# Substitutions in a nanobody against a bacterial toxin

The target, a toxin from Gammaproteobacteria or possibly one domain of it: MYELSEAAAKDIEQILQRSIVDFGLAQTEIYFHSLKTCLELLGENPGMGGGADDIRQGYRRFAHESHVIFYRASEQGILVVRILHKRMDANKHIEK

The starting nanobody: EVQLVESGGGLVQAGGSLRLSCVASGITIRGLRLAWYRQPPGNERDWVATIDGDLLFYADSVKGRFTVSRDNAKNTLYLQMNSLEPEDTATYYCWDHESKIWGQGTLVTVSS

Backbone model:
Amino acid sequence: MYELSEAAAKDIEQILQRSIVDFGLAQTEIYFHSLKTCLELLGENPGMGGGADDIRQGYRRFAHESHVIFYRASEQGILVVRILHKRMDANKHIEK
Amino acid sequence: EVQLVESGGGLVQAGGSLRLSCVASGITIRGLRLAWYRQPPGNERDWVATIDGDLLFYADSVKGRFTVSRDNAKNTLYLQMNSLEPEDTATYYCWDHESKIWGQGTLVTVSS
């Protein structure tokens, strides 16, 4: 099971809105399905990503397509904390 | 009755390659979410790769080295494993998400 933080939910909304503008609705639906499947797999297998303690202690990360999913363990599987474009430097966009 | 039967495991030197097969019966695998897991000796079962329709997902530890695929005509799931290392030593299992059925497993041993 996965849960979304408010920030991660906002990240997803912005990704989808940008994707509709750049690639159209049909391609965006395909990407959203792929992203949802990836989040489900992370919830079922929390250890499948790599460590992200360099960003925040206890965080993990998993690259999916053009984005990196940042998450941590929770009682119900995982909590997704952010989803950032892979071109974004997480150290520059997350306070050090 | 749904059955998954893995094969293709064996002993291989580091840097080598193996292709694992998982033959399904009792279900048609076209479009299904199927996965490979592995259990290293004395450790818990770890996720390796998933195919869901045309979507492919890999654990970070195997990205770029392993490829999951399916052959619908043969009702068979494959795992192509390249650049094998001793840490890849494990019993490999295929798994069907819908039926929740595991195969019996096939042992891969990678020597240094």

The site combines a helical surface of the target (Ser34, Thr37, Cys38, Leu41, Glu44, Met48) with loop residues Asn45, Gly49 and Gly50 and a strand carrying Phe62 to His64. Numbering is sequential along each chain and follows no antibody scheme.

At the start, the binder's CDR2 loop lays Thr50, Asp52, Leu55 and Phe57 against the helical surface. In its framework, Trp47 meets target Asn45 and Met48, and Tyr37 hydrogen-bonds to that same asparagine.

All structures and outcomes here are computed, and only experiments could confirm them. Each round modifies the best design so far, called the template.

## Round 1: R33H/D52L/L55I

This variant ranks far lower than the starting design and has no reliable placement on the target. In the template, binder Arg33 forms a salt bridge with target Glu40, which a shorter, mostly neutral histidine probably cannot keep. The other substitutions may disturb packing at target Thr37 and Ser34.

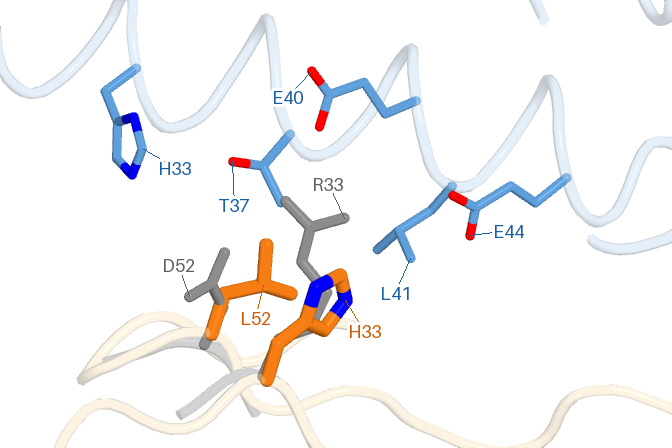
R33H/D52L overlaid on the template's pose near target Thr37 and Glu40, with old side chains gray, new ones orange and target residues blue. Here and below, any dashes link polar atoms that lie close in one sampled model; the text goes by what most predictions agree on, which may be fewer bonds.

## Round 2: G31N/H97K/E98Q

The design ranks higher and becomes the template. In the binder's CDR3, His97 only grazes target Glu44, whereas the longer, positive Lys97 forms a salt bridge with it. Binder Arg33 now pairs with that glutamate too. Positions 31 and 98 make no lasting contact before or after, so charge pairing is the likeliest explanation.

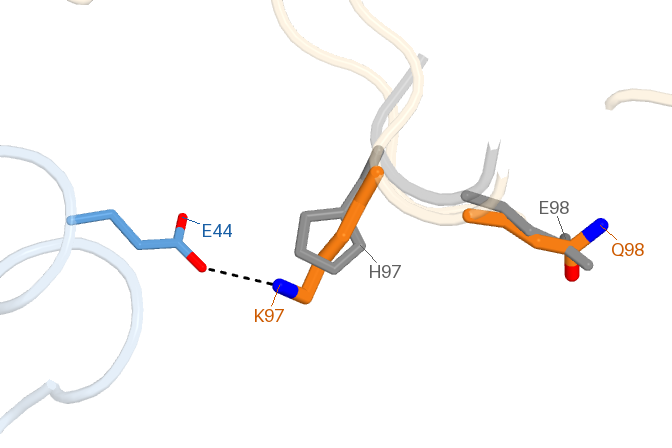
H97K/E98Q with target Glu44.

## Round 3: R33K/T50L/F57S

These substitutions rank far lower, and no dependable complex emerges. The template's Phe57 covers target Thr37, Cys38, Leu41 and His64, a surface that a small, polar serine is unlikely to span. The changes at binder positions 33 and 50 may add to the loss.

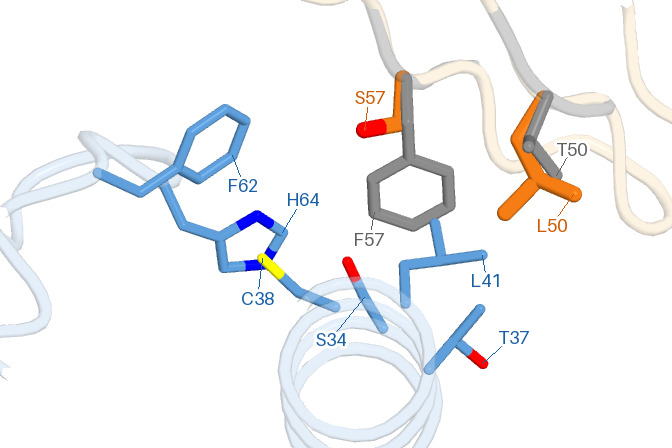
F57S/T50L overlaid on the template's pose near target Thr37, Cys38 and Leu41.

## Round 4: D52A/L55W/F57Y

The variant ranks lower. Binder Trp55 extends beyond target Ser34 to His64 and Glu65, while binder Tyr57 keeps the ring's contacts and adds a hydrogen bond to the backbone of target Ser34. Binder Ala52, however, nearly loses target Thr37. Added contacts do not guarantee a better design.

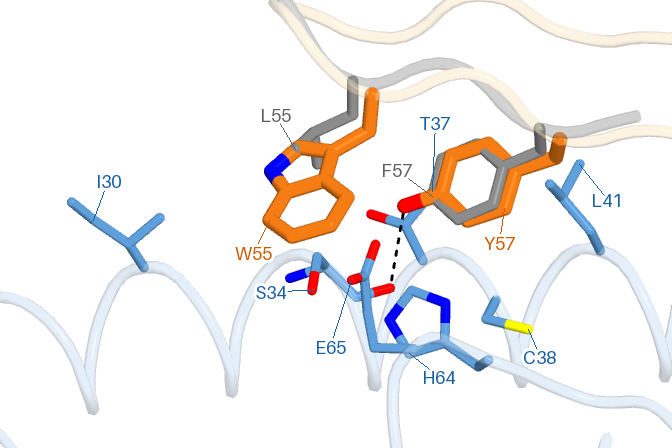
F57Y/L55W among target Ser34, Leu41, His64 and Glu65.

## Round 5: T50G/Y58T/K100Q

A higher rank makes this the new template. Binder Gly50 gives up threonine's contact with target Leu41, but binder Trp47 now reaches that leucine. Target Met48 gains packing from binder Ala59 and a backbone-to-backbone hydrogen bond with binder Asp60.

Smaller side chains may let the surfaces settle closer. Binder position 58 still only brushes target Phe62, and position 100 stays out of steady contact.

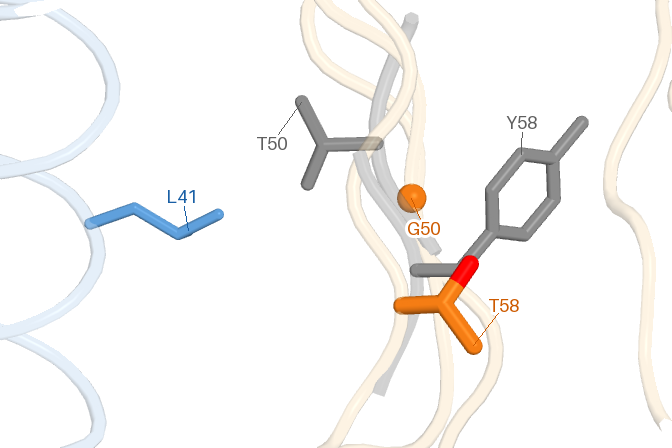
T50G/Y58T with target Leu41.

## Round 6: L55R/F57L/A59T

This combination ranks far lower, and its binding mode is uncertain. The template's Leu55, Phe57 and Ala59 present nonpolar surfaces to target residues from Ser34 to Met48. Introducing a charge while removing the ring plausibly spoils that fit.

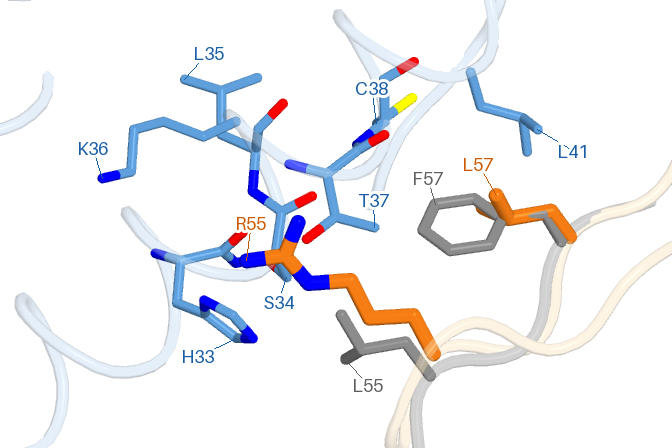
F57L/L55R overlaid on the template's pose near target Ser34, Thr37 and Leu41.

## Round 7: N31G/T58Y/K97D

The result ranks lower. Binder Asp97 puts a negative charge beside target Glu44, where lysine makes a salt bridge, so repulsion is a likely contributor. The reversions at 31 and 58 leave their own contacts unchanged, while binder Asp60 gains a hydrogen bond to the backbone of target Gly50.

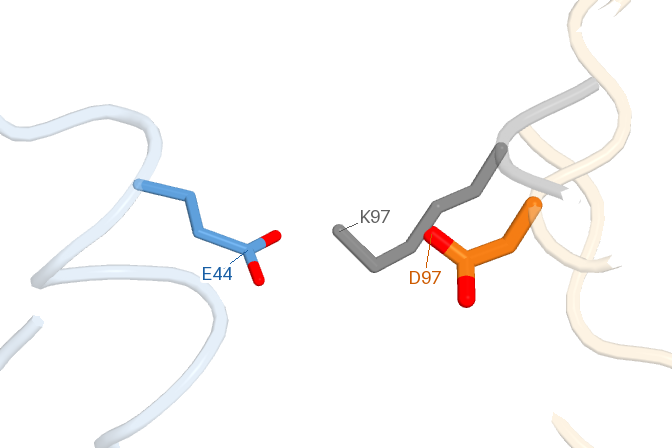
K97D beside target Glu44.

## Round 8: R33S/L55S

With two serines, the design ranks far lower and cannot be placed with confidence. Serine seems too short to replace binder Leu55 against target Ser34 and Thr37, and it lacks the charge that links binder Arg33 to target Glu44. Either loss could matter.

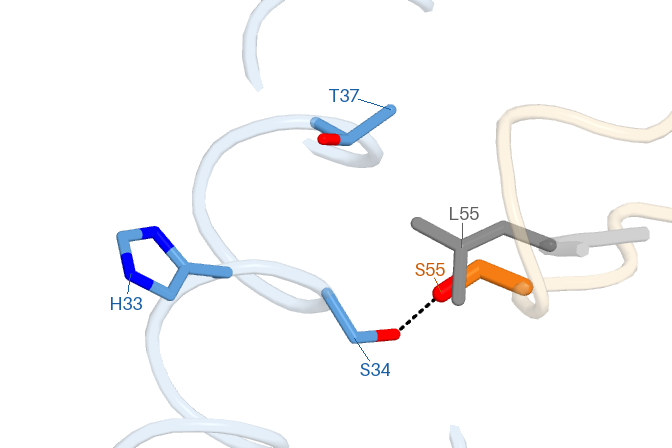
L55S with target His33, Ser34 and Thr37.

## Round 9: L32R/D52Y

This pair ranks higher and is carried forward. Binder Asp52 rests against target Thr37, whereas tyrosine reaches target Leu41, a hydrophobic partner suited to its ring. That packing probably helps, since binder position 32 has no steady contact either way, though neither substitution is tested alone. The gain comes despite binder Arg33 losing its salt bridge to target Glu44.

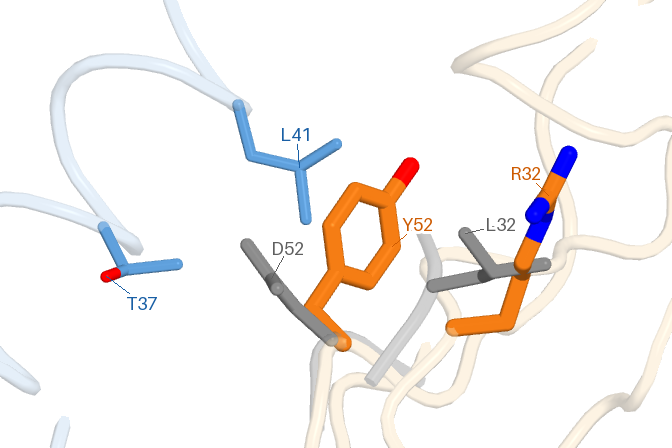
D52Y/L32R with target Thr37 and Leu41.

## Round 10: Y52V/F57L/A59T

The variant ranks far lower. Binder Val52 touches target Thr37 instead of Leu41, and binder Leu57 keeps target Leu41 but loses Thr37 and Cys38. Binder Thr59 adds a hydrogen bond to the backbone of target Met48, and the binder's Arg33 salt bridge returns. These polar gains apparently cannot replace two aromatic rings.

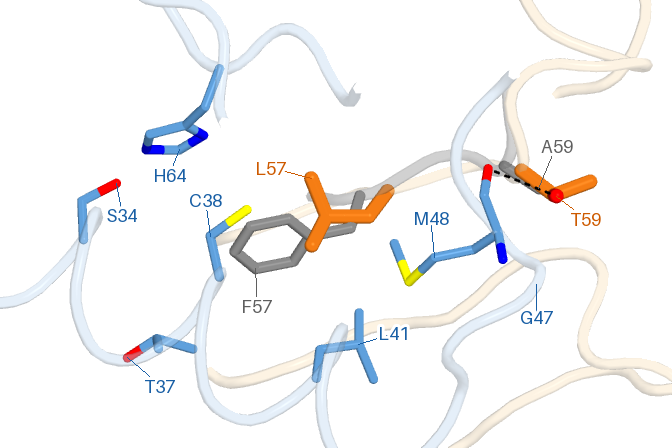
F57L/A59T with target Thr37, Cys38, Leu41 and Met48.

## Round 11: R30I/Y52D/T58Y

Here the rank is lower. Back as aspartate, binder position 52 trades target Leu41 for Thr37, while positions 30 and 58 remain peripheral. Gains elsewhere, including a salt bridge from binder Arg33 to target Glu40, do not compensate, which is consistent with Tyr52 being useful.

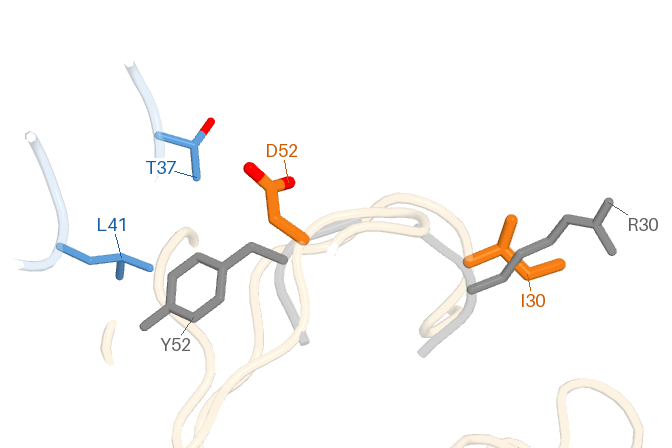
Y52D/R30I with target Thr37 and Leu41.

## Round 12: Y52W/L55S/F57M

This design ranks far lower than the template. Binder Trp52 covers target Thr37 and Leu41, but binder Ser55 only skims target Ser34, and binder Met57 loses target Thr37. A larger ring at 52 seems unable to offset thinner packing by its neighbors.

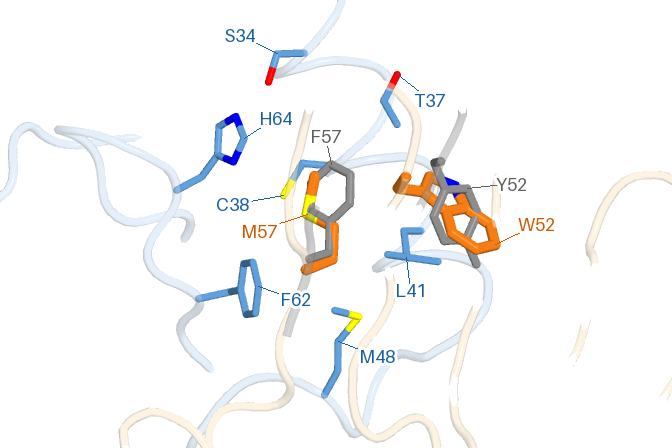
F57M/Y52W among target Thr37, Cys38 and Leu41.

## Round 13: Y52N/L55R/T58V

The substitutions rank far lower and leave the binder's placement unresolved, even with Phe57 intact. Polar replacements for binder Tyr52 and Leu55 probably undermine packing against target Leu41, Ser34 and Thr37.

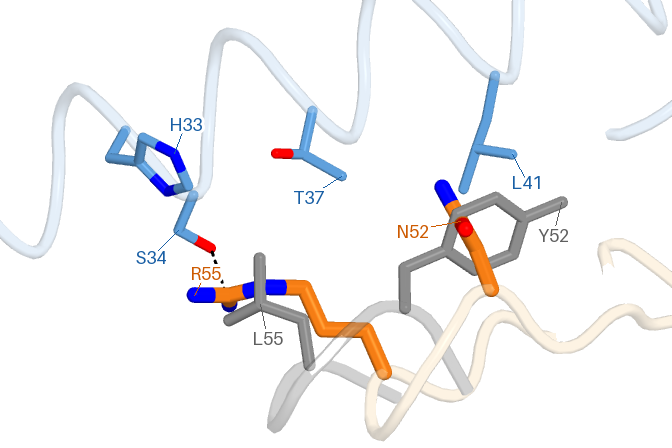
L55R/Y52N with target Ser34, Thr37 and Leu41.

## Round 14: Y52N/L55K/F57A

Again the variant ranks far lower, without a trustworthy model of the complex. Three binder side chains that cover the target helix become polar, charged and tiny, respectively, which likely removes much of the hydrophobic contact.

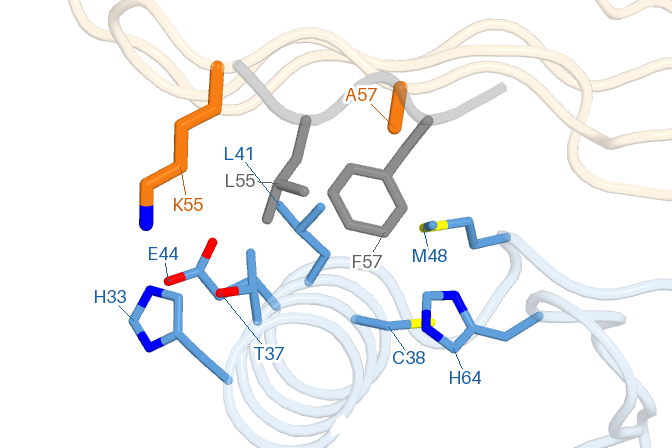
F57A/L55K with target Thr37, Cys38 and Leu41.

## Round 15: L55I/T58I/K97P

This set ranks far lower, and its contacts cannot be assigned reliably. Binder Pro97 cannot form the salt bridge to target Glu44 and may distort CDR3. Isoleucine keeps binder position 55 hydrophobic but branches nearer the backbone, so it may also fit differently.

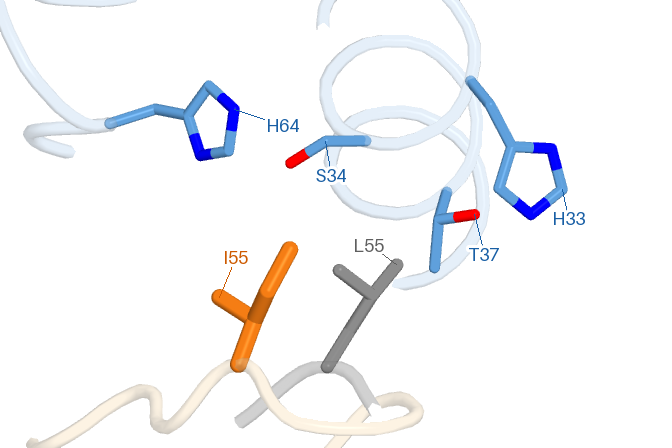
L55I with target Ser34, Thr37 and His64.

## Round 16: Y52D/T58Y/Q98N

The design ranks lower. As in round 11, binder Asp52 meets target Thr37 in place of Leu41, and the other substituted residues make little or no contact. Both rounds also restore binder Tyr58, so the loss cannot be assigned to position 52 alone.

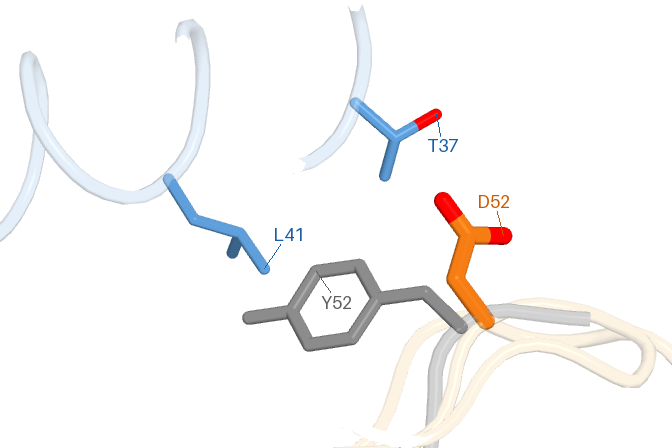
Y52D with target Thr37 and Leu41.

## Round 17: R32K/T58Y/K97S

The variant ranks lower, and the template stands. Binder Ser97 loses the salt bridge to target Glu44, a plausible cause. Binder Lys32 has no steady contact, and Tyr58 only grazes target Phe62, so contacts would not explain a cost at either position.

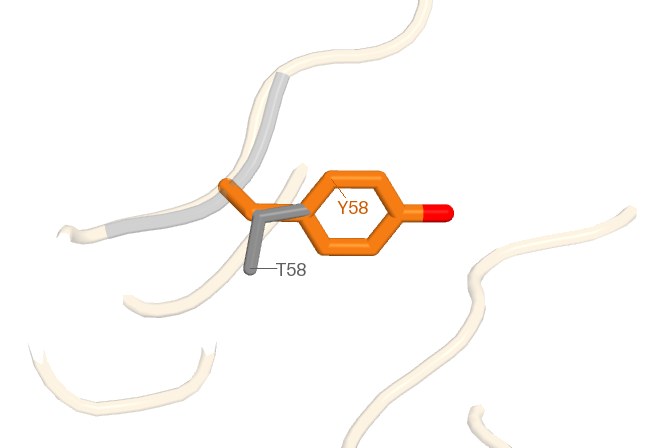
T58Y, with no target residue near enough to be drawn.

## The final design and what the target favors

The best design comes from round 9: EVQLVESGGGLVQAGGSLRLSCVASGITIRNRRLAWYRQPPGNERDWVAGIYGDLLFTADSVKGRFTVSRDNAKNTLYLQMNSLEPEDTATYYCWDKQSQIWGQGTLVTVSS

It carries G31N/L32R/T50G/D52Y/Y58T/H97K/E98Q/K100Q, ranks far higher than the start, and has a confidently predicted interface.

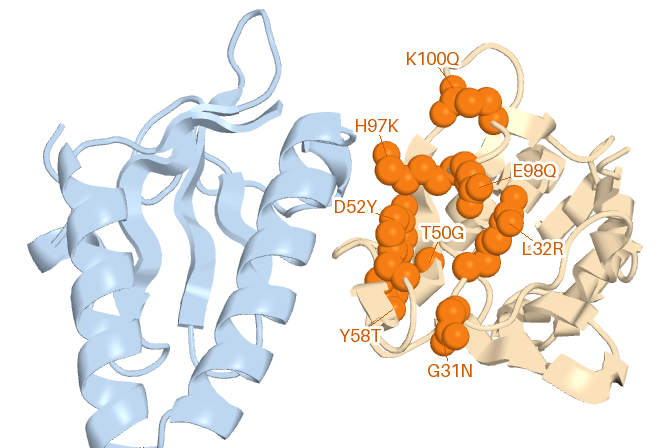
The final complex, with the target pale blue, the binder pale orange and side chains that differ from the start as orange spheres.

The predictions favor aromatic and hydrophobic cover for the target helix: binder Tyr52 on target Leu41, binder Leu55 on target Ser34 and Thr37, and binder Phe57 across target Thr37, Cys38 and Leu41. They also favor a positive side chain, binder Lys97, opposite target Glu44.

Beside this patch, binder Tyr37, Trp47, Ala59 and Asp60 engage the target from Asn45 to Gly50, and binder Lys63 hydrogen-bonds to the backbone of target Ala63. Small residues at binder positions 50 and 58 may help this fit, and every return to Tyr58 accompanies a lower rank.

Because the substitutions come in groups, these individual preferences remain inferences. On balance, the predictions favor keeping the binder's Leu55 and Phe57 as they are, avoiding small or charged residues at 52, 55 and 57, and neither removing nor reversing the positive charge at 97.